# Editing a nanobody against an Rrf2 family regulator

The surface this nanobody covers is a patchwork of helix, strand and loop, where exposed backbone and small hydrophobic side chains lie among positively charged arginines. It belongs to an Rrf2 family transcriptional regulator from a Chloroflexota bacterium.

Target sequence: MLSRRADYGVRAMLDVALQSPTNRLVVAEIAERQSIPAHFLAKIVPRLARAGLLQTSLGASGGVTLAVPADQITLLQIIEAIDGPLTLNLCSIDPIQCHQSKDCVLLDVWCNAQTKLNETLAQTRLVDLVAHQRRVASENKS

Starting nanobody, 113 residues: EVQLVESGGGVVQPGGSLRLSCVASRIIFRETAFAWYRQTPGNQRDWLATINVESNTIYADSVKGRFTVSRDNAKNTVYLQMNSLRPEDTALYYCRDLELDYWGQGTLVTVSS

This is the structural model for those sequences.
Amino acid sequence: MLSRRADYGVRAMLDVALQSPTNRLVVAEIAERQSIPAHFLAKIVPRLARAGLLQTSLGASGGVTLAVPADQITLLQIIEAIDGPLTLNLCSIDPIQCHQSKDCVLLDVWCNAQTKLNETLAQTRLVDLVAHQRRVASENKS
Amino acid sequence: EVQLVESGGGVVQPGGSLRLSCVASRIIFRETAFAWYRQTPGNQRDWLATINVESNTIYADSVKGRFTVSRDNAKNTVYLQMNSLRPEDTALYYCRDLELDYWGQGTLVTVSS
């Protein structure tokens, strides 16, 4: 299931993508703009950097930028950077943990559903989320 | 300070292969994600591929299926295996650490008949 951390990770990545690609963003400002508790974002940013999605830098000009162009980042990549592989249940990743996996007629259903979920999230690019966010902001000015 | 040293560049015929290496020092290598870039004269550096701390990879469309990035934590080394090379792959190739934003000096790859 999607965690609160994964939701915050997606919102953080969206914030970085919305800003100028040449500006390093201060993590505290991302937290403020996106209403993310600072302690969560402090743990999320290193995970995104370790996943290769954010470039971090320390020092006086420190901050964060995208490490990969926004059109090459998928929603699935962001979610898995935070929570690891997204699974519907334990039986689909470890049949031995599922005591009845040999006889479980539902295993194929769970595997198929898992595949469709991953495909849907992998088809959503960060650049698409940016475009959608800008449309919503424009429509709300009415 | 972090030091990244690329090697393995050279001259190769179209359709050939090369393996580039990037040796990193003075960094916690196993906790660092890395990326490969290339640059032709007069242009900005183009992102090619990224490898994270768990060895998961992301590729630019222009190199997907031809280039493979890998890492060896025991040797503090990131590799770029380049197959099916084309003249347009001629460039200076760089590795970059994604934690501290250091770059190597680059290694030249020339693809010509």

Nothing here is measured: structures and binding effects are all computational predictions. Numbering is sequential along each chain, with no antibody scheme applied.

The binder's CDR2 loop lies against target Arg50 to Gly52 and Val68, while CDR3 follows the target's Gln55 to Ser57 strand. Each variant is made from the working design, the best so far, and compared with it.

## 1. Ile58Gln, Tyr59Leu and Arg96Gln

If we introduce Ile58Gln, Tyr59Leu and Arg96Gln, we see looser predicted binding. In CDR2, Ile58 rests against target Val68 and Gln77, and Tyr59 grazes target Gln72. CDR3's Arg96 leans on target Gln55. The variant cannot be placed reliably, so its contacts are unknown and no single edit takes the blame. We keep the starting design.

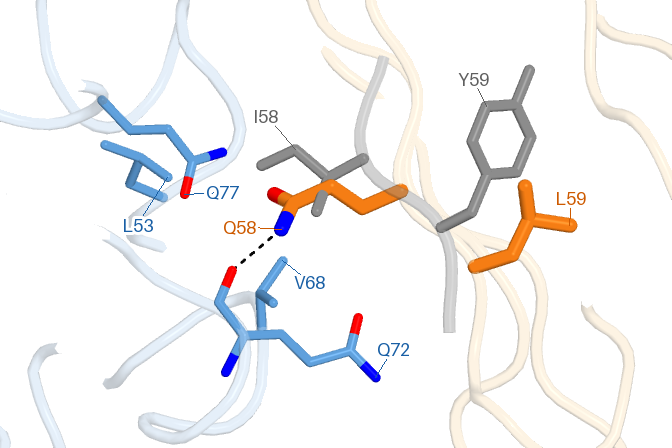
Ile58Gln and Tyr59Leu, with old side chains gray, new ones orange, and target Leu53, Val68, Gln72 and Gln77 blue. Here and below, any dashes link polar atoms that lie close in one sampled model; the text follows the consensus of the predictions, so the two can differ.

## 2. Glu99Lys

Status of Glu99Lys: predicted affinity falls below the working design's. Glu99 in CDR3 hydrogen-bonds to target Thr56 through its backbone, which lysine could also do. That contact does not explain the loss, and the new binding position is uncertain. The edit is dropped.

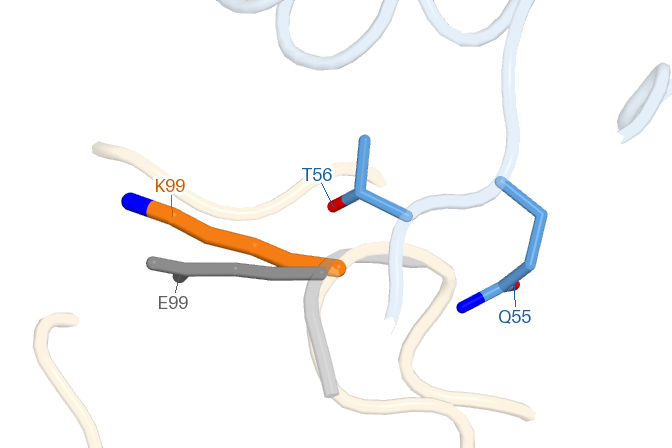
Glu99Lys laid onto the earlier design's pose, with target Gln55 and Thr56.

## 3. Val53Leu, Tyr59Met and Leu100Glu

With Val53Leu, Tyr59Met and Leu100Glu, the binder is predicted to underperform the working design by a wide margin. CDR2's Val53 nestles against target Arg50, their backbones hydrogen-bonded, and CDR3's Leu100 meets target Leu58. Tyr59 is peripheral. Extra bulk or charge may disturb these contacts, but no dependable structure separates the effects. All three edits are discarded.

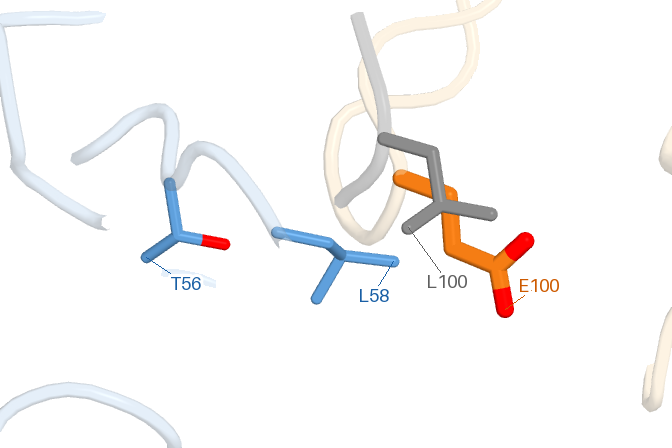
Leu100Glu with target Thr56 and Leu58.

## 4. Val53Asp

If Val53Asp is introduced, binding is expected to weaken. An acid beside target Arg50 could in principle form a salt bridge, but no trustworthy arrangement emerges. Valine stays, its compact nonpolar shape perhaps better at supporting the backbone pairing.

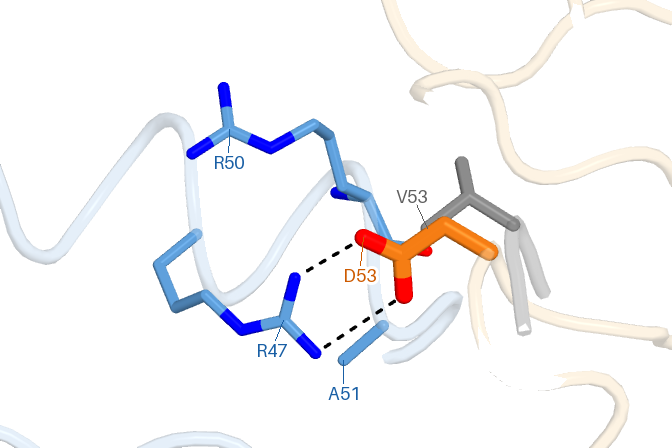
Val53Asp with target Arg47, Arg50 and Ala51.

## 5. Thr50Ser

If we make Thr50Ser, modelled binding becomes much looser. The binder's Thr50, in CDR2, sits against target Gly52 and Val68. Serine keeps the hydroxyl but lacks a methyl group that may fill space or steady the loop. With the variant's placement unresolved, that remains an inference. We keep threonine.

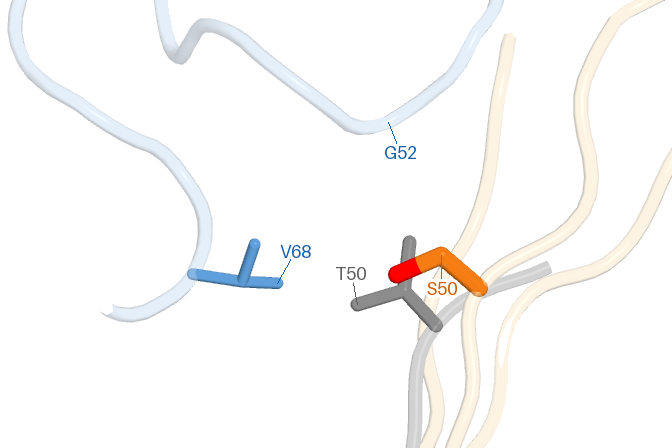
Thr50Ser with target Gly52 and Val68.

## 6. Ile58Leu

Status of Ile58Leu: computed affinity is sharply diminished. Leucine is about as hydrophobic as isoleucine but branches farther from the backbone. The fit against target Val68 and Gln77 may therefore depend on shape, although the new contacts cannot be established. Isoleucine remains.

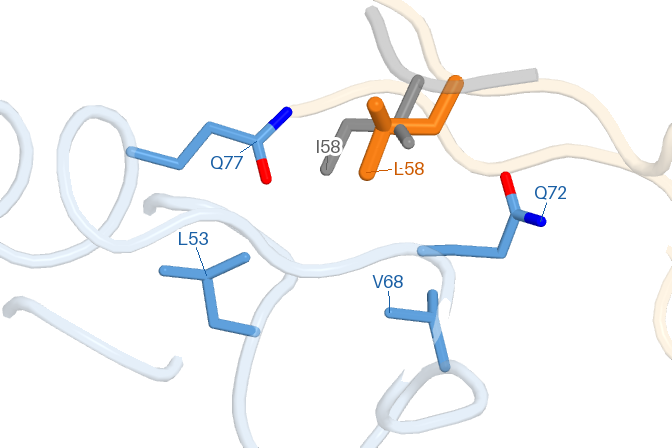
Ile58Leu with target Leu53, Val68, Gln72 and Gln77.

## 7. Val53Glu

Assessing Val53Glu, we find the binder far behind the working design in predicted binding. Glutamate reaches farther than aspartate, yet it too yields no convincing complex. Both results suggest that opposite charge is a poor substitute for valine's fit against target Arg50, so the starting design stands.

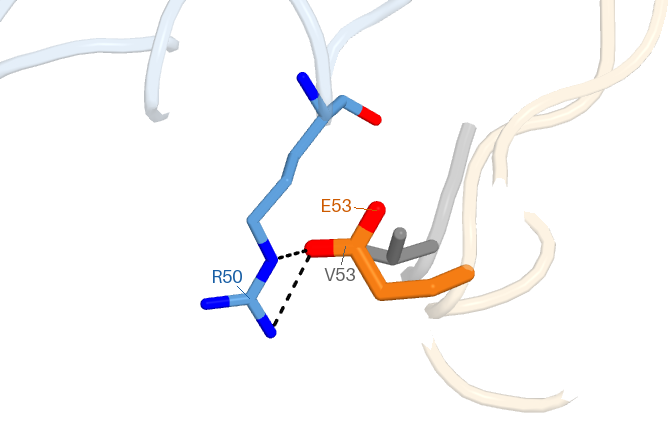
Val53Glu with target Arg50.

## 8. Asp101Glu

If Asp101Glu is introduced, binding is predicted to improve. Asp101 in CDR3 forms a salt bridge with target Arg24 and touches target Gln55. Glutamate keeps the bridge and instead lies against target Ser57, hydrogen-bonding to it.

Elsewhere, binder Tyr37 gains a hydrogen bond to target Gln55, and binder Arg96 gains one to the backbone of target Thr56. The longer reach seems useful in this setting, and Glu101 enters the working design.

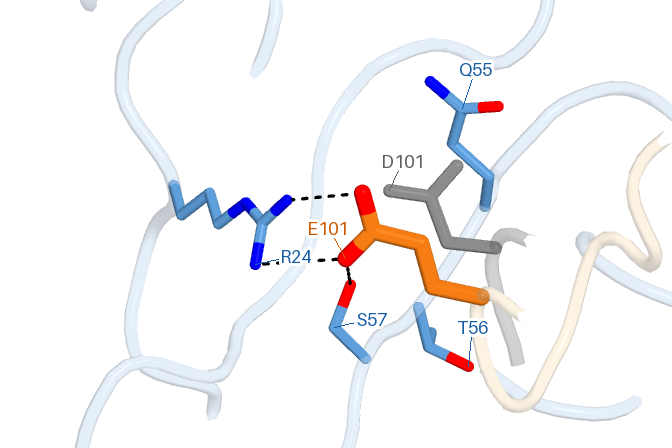
Asp101Glu with target Arg24, Gln55, Thr56 and Ser57.

## 9. Glu31Gln, Val53Gln and Glu101Leu

If we introduce Glu31Gln, Val53Gln and Glu101Leu, we see far looser predicted binding. CDR1's Glu31, initially salt-bridged to target Arg50, only brushes it in the working design, while Val53 remains close against it. Leucine at 101 cannot reproduce the polar bonds to target Arg24 and Ser57. Any of these changes could matter, and the resulting geometry is unclear. None is kept.

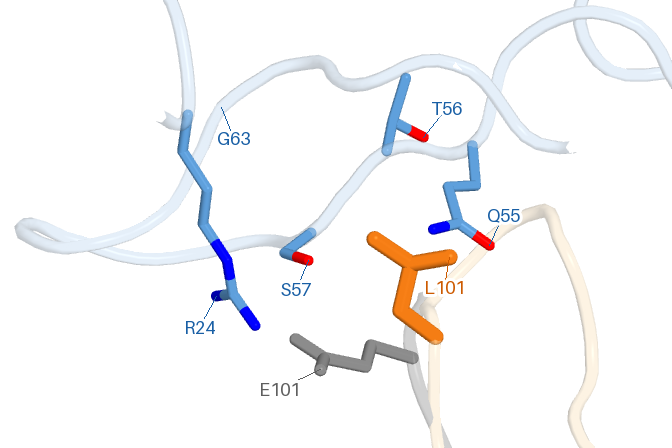
Glu101Leu laid onto the earlier design's pose, with target Arg24, Gln55, Thr56 and Ser57.

## 10. Tyr59Lys, Arg96Leu and Leu98Ile

Status of Tyr59Lys, Arg96Leu and Leu98Ile: predicted affinity drops steeply. Tyr59 hardly engages the target, but Arg96 hydrogen-bonds to target Gln55 and Thr56, which a leucine side chain cannot do. CDR3's Leu98 tucks against target Gly52, Gln55 and Ala67. Lost bonds and altered branching are both plausible causes, with no reliable complex to distinguish them. The working design is unchanged.

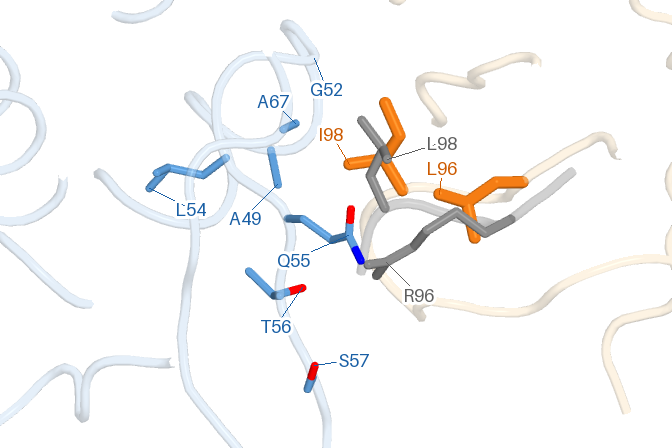
Leu98Ile and Arg96Leu with target residues including Gly52, Gln55, Thr56 and Ala67.

## 11. Glu99Lys

Assessed alongside Glu101, Glu99Lys is predicted to leave the binder far below the working design. Glu99 still bonds to target Thr56 through its backbone, and the variant again lacks a credible placement. The contacts offer no clear explanation, and we retain Glu99.

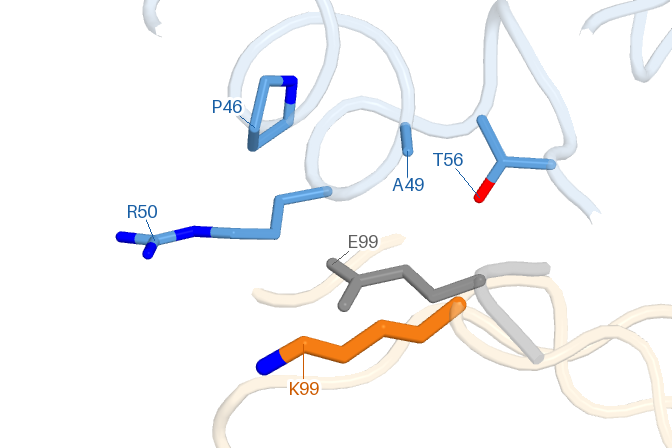
Glu99Lys laid onto the earlier design's pose, with target Pro46, Ala49, Arg50 and Thr56.

## 12. Leu98Phe

If Leu98Phe is introduced, binding is expected to weaken greatly. Besides its side-chain contacts, Leu98 pairs its backbone with that of target Thr56. An aromatic ring may be too bulky to preserve this arrangement, though where it would settle is unknown. Leucine stays.

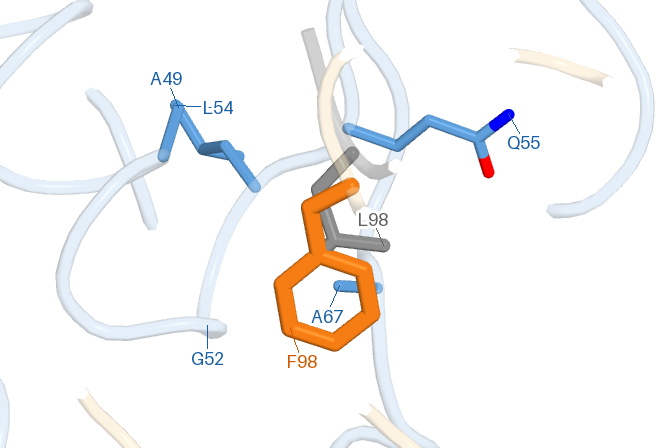
Leu98Phe with target Ala49, Gly52, Leu54, Gln55 and Ala67.

## 13. Asn52Gly

If we introduce Asn52Gly, we see tighter predicted binding. CDR2's Asn52 touches target Ala51 and hydrogen-bonds to its backbone, whereas glycine only skims target Arg50 and Ala51. Its neighbours step in: binder Asn56 takes over both Ala51 contacts, and binder Glu54 forms a salt bridge with target Arg50.

Binder Ala33 and Thr50 lose contact with target Arg50 and Val68 respectively, and binder Tyr37 loses its bond to target Gln55. Glycine's small size and flexibility may let the loop settle more favorably overall. Gly52 joins Glu101 in the working design.

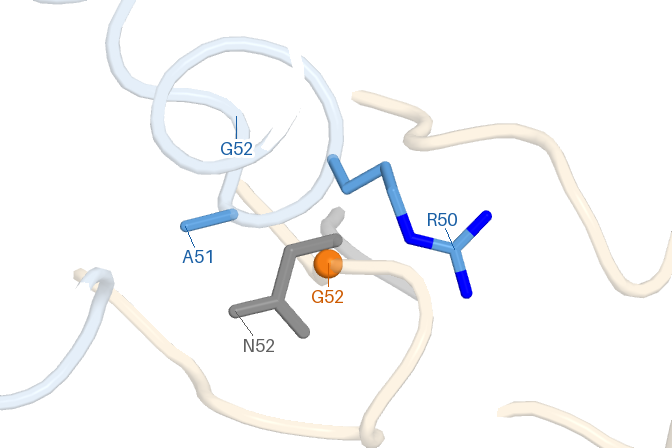
Asn52Gly with target Arg50, Ala51 and Gly52.

## 14. Glu99Lys

Status of Glu99Lys with Gly52 present: predicted affinity is roughly retained. Either residue only grazes target Thr56. Binder Arg96 gains a hydrogen bond to target Gln55, while binder Asn56 and Leu98 lose their packing with target Ala51 and Gly52 respectively. The edit's cost apparently depends on its surroundings. With no gain, it is set aside.

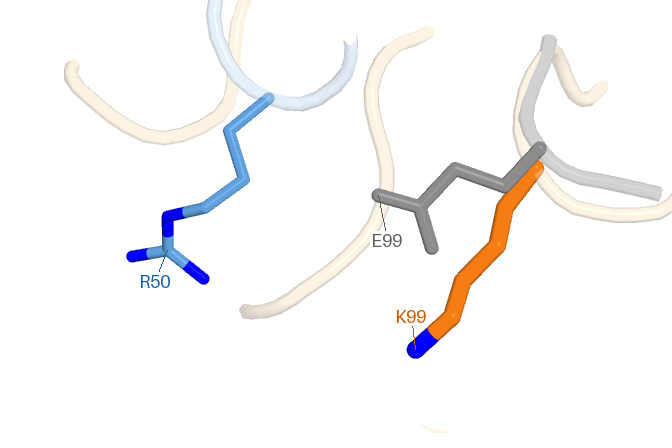
Glu99Lys with target Arg50.

## 15. Glu101Asp

With Glu101Asp, the binder is predicted to perform like the working design. Glu101 now bridges to target Arg24 without engaging Ser57, and aspartate trades that bridge for contact with target Gln55. The longer acid's advantage may have faded when the interface shifted. We keep Glu101.

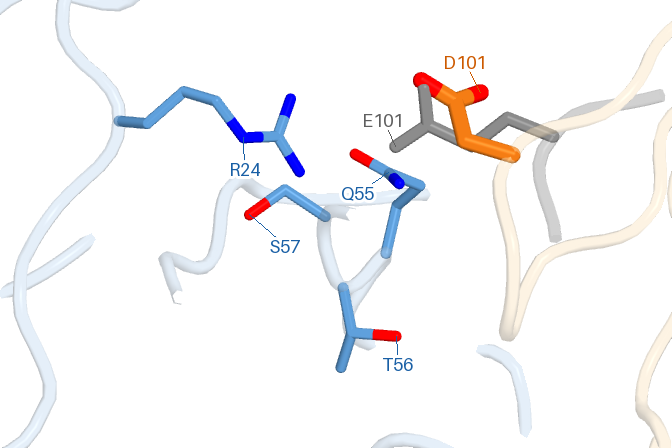
Glu101Asp with target Arg24, Gln55, Thr56 and Ser57.

## 16. Glu99Lys, Leu100Asp and Glu101Asp

If Glu99Lys, Leu100Asp and Glu101Asp are introduced together, binding is expected to improve. Lys99 makes a backbone hydrogen bond to target Thr56. Asp100 lightly touches target Gln55, Thr56 and Leu58, where Leu100 no longer had a steady partner. Asp101 both bridges to target Arg24 and contacts Gln55.

Binder Leu98 also regains its backbone pairing with target Thr56, although binder Arg96 approaches the like-charged target Arg24 and binder Asn56 eases off target Ala51. The edits at 99 and 101 are each neutral alone in this design, which points to Asp100 or the combination, perhaps through better alignment of CDR3 with the strand. All three are carried forward.

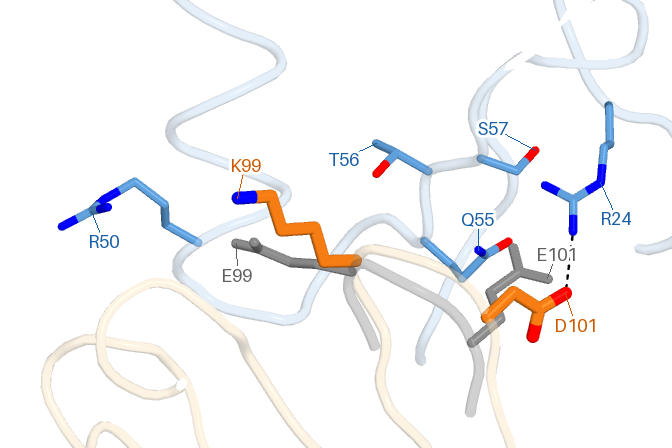
Glu101Asp and Glu99Lys with target Arg24, Arg50, Gln55, Thr56 and Ser57.

## 17. Asp100Glu

If we make Asp100Glu, predicted binding holds steady. Glutamate still brushes target Gln55 and Leu58 but no longer Thr56. Such a lightly engaged position seems to accept either acid, and Asp100 stays.

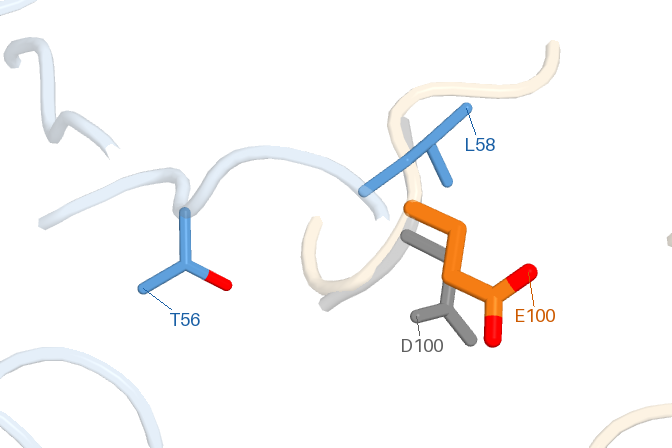
Asp100Glu with target Thr56 and Leu58.

## What this target wants

The best design is variant 16, predicted to bind far better than the start. It carries Asn52Gly, Glu99Lys and Leu100Asp, with position 101 back to aspartate.

Final sequence: EVQLVESGGGVVQPGGSLRLSCVASRIIFRETAFAWYRQTPGNQRDWLATIGVESNTIYADSVKGRFTVSRDNAKNTVYLQMNSLRPEDTALYYCRDLKDDYWGQGTLVTVSS

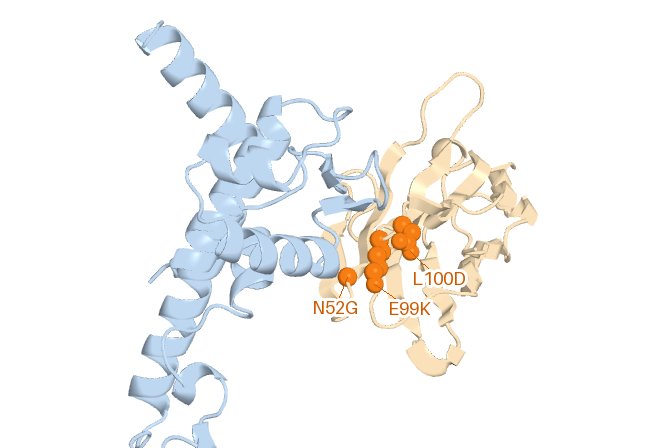
The final complex, with the target pale blue, the binder pale orange and side chains that differ from the start as orange spheres.

The modelled interface is a confident one. In the binder's framework, Trp47 covers target Val68, Pro69 and Gln72, while Asp61 hydrogen-bonds to target Gln72 and forms a salt bridge with Arg125. Neither position is tested by an edit.

In CDR2, the predictions favor the beta-branched Thr50, Val53 and Ile58, plus glycine at 52, with Glu54 and Asn56 engaging target Arg50 and Ala51. In CDR3, they favor Leu98 paired with the target strand, either acid at 100, and an acid at 101 facing target Arg24. Lys99 is tolerated only in the variants that carry Gly52.

They disfavor acids at 53, an aromatic ring at 98, and even the conservative swaps Thr50Ser and Ile58Leu. At these closely fitted positions, side-chain shape appears to matter as much as chemical class.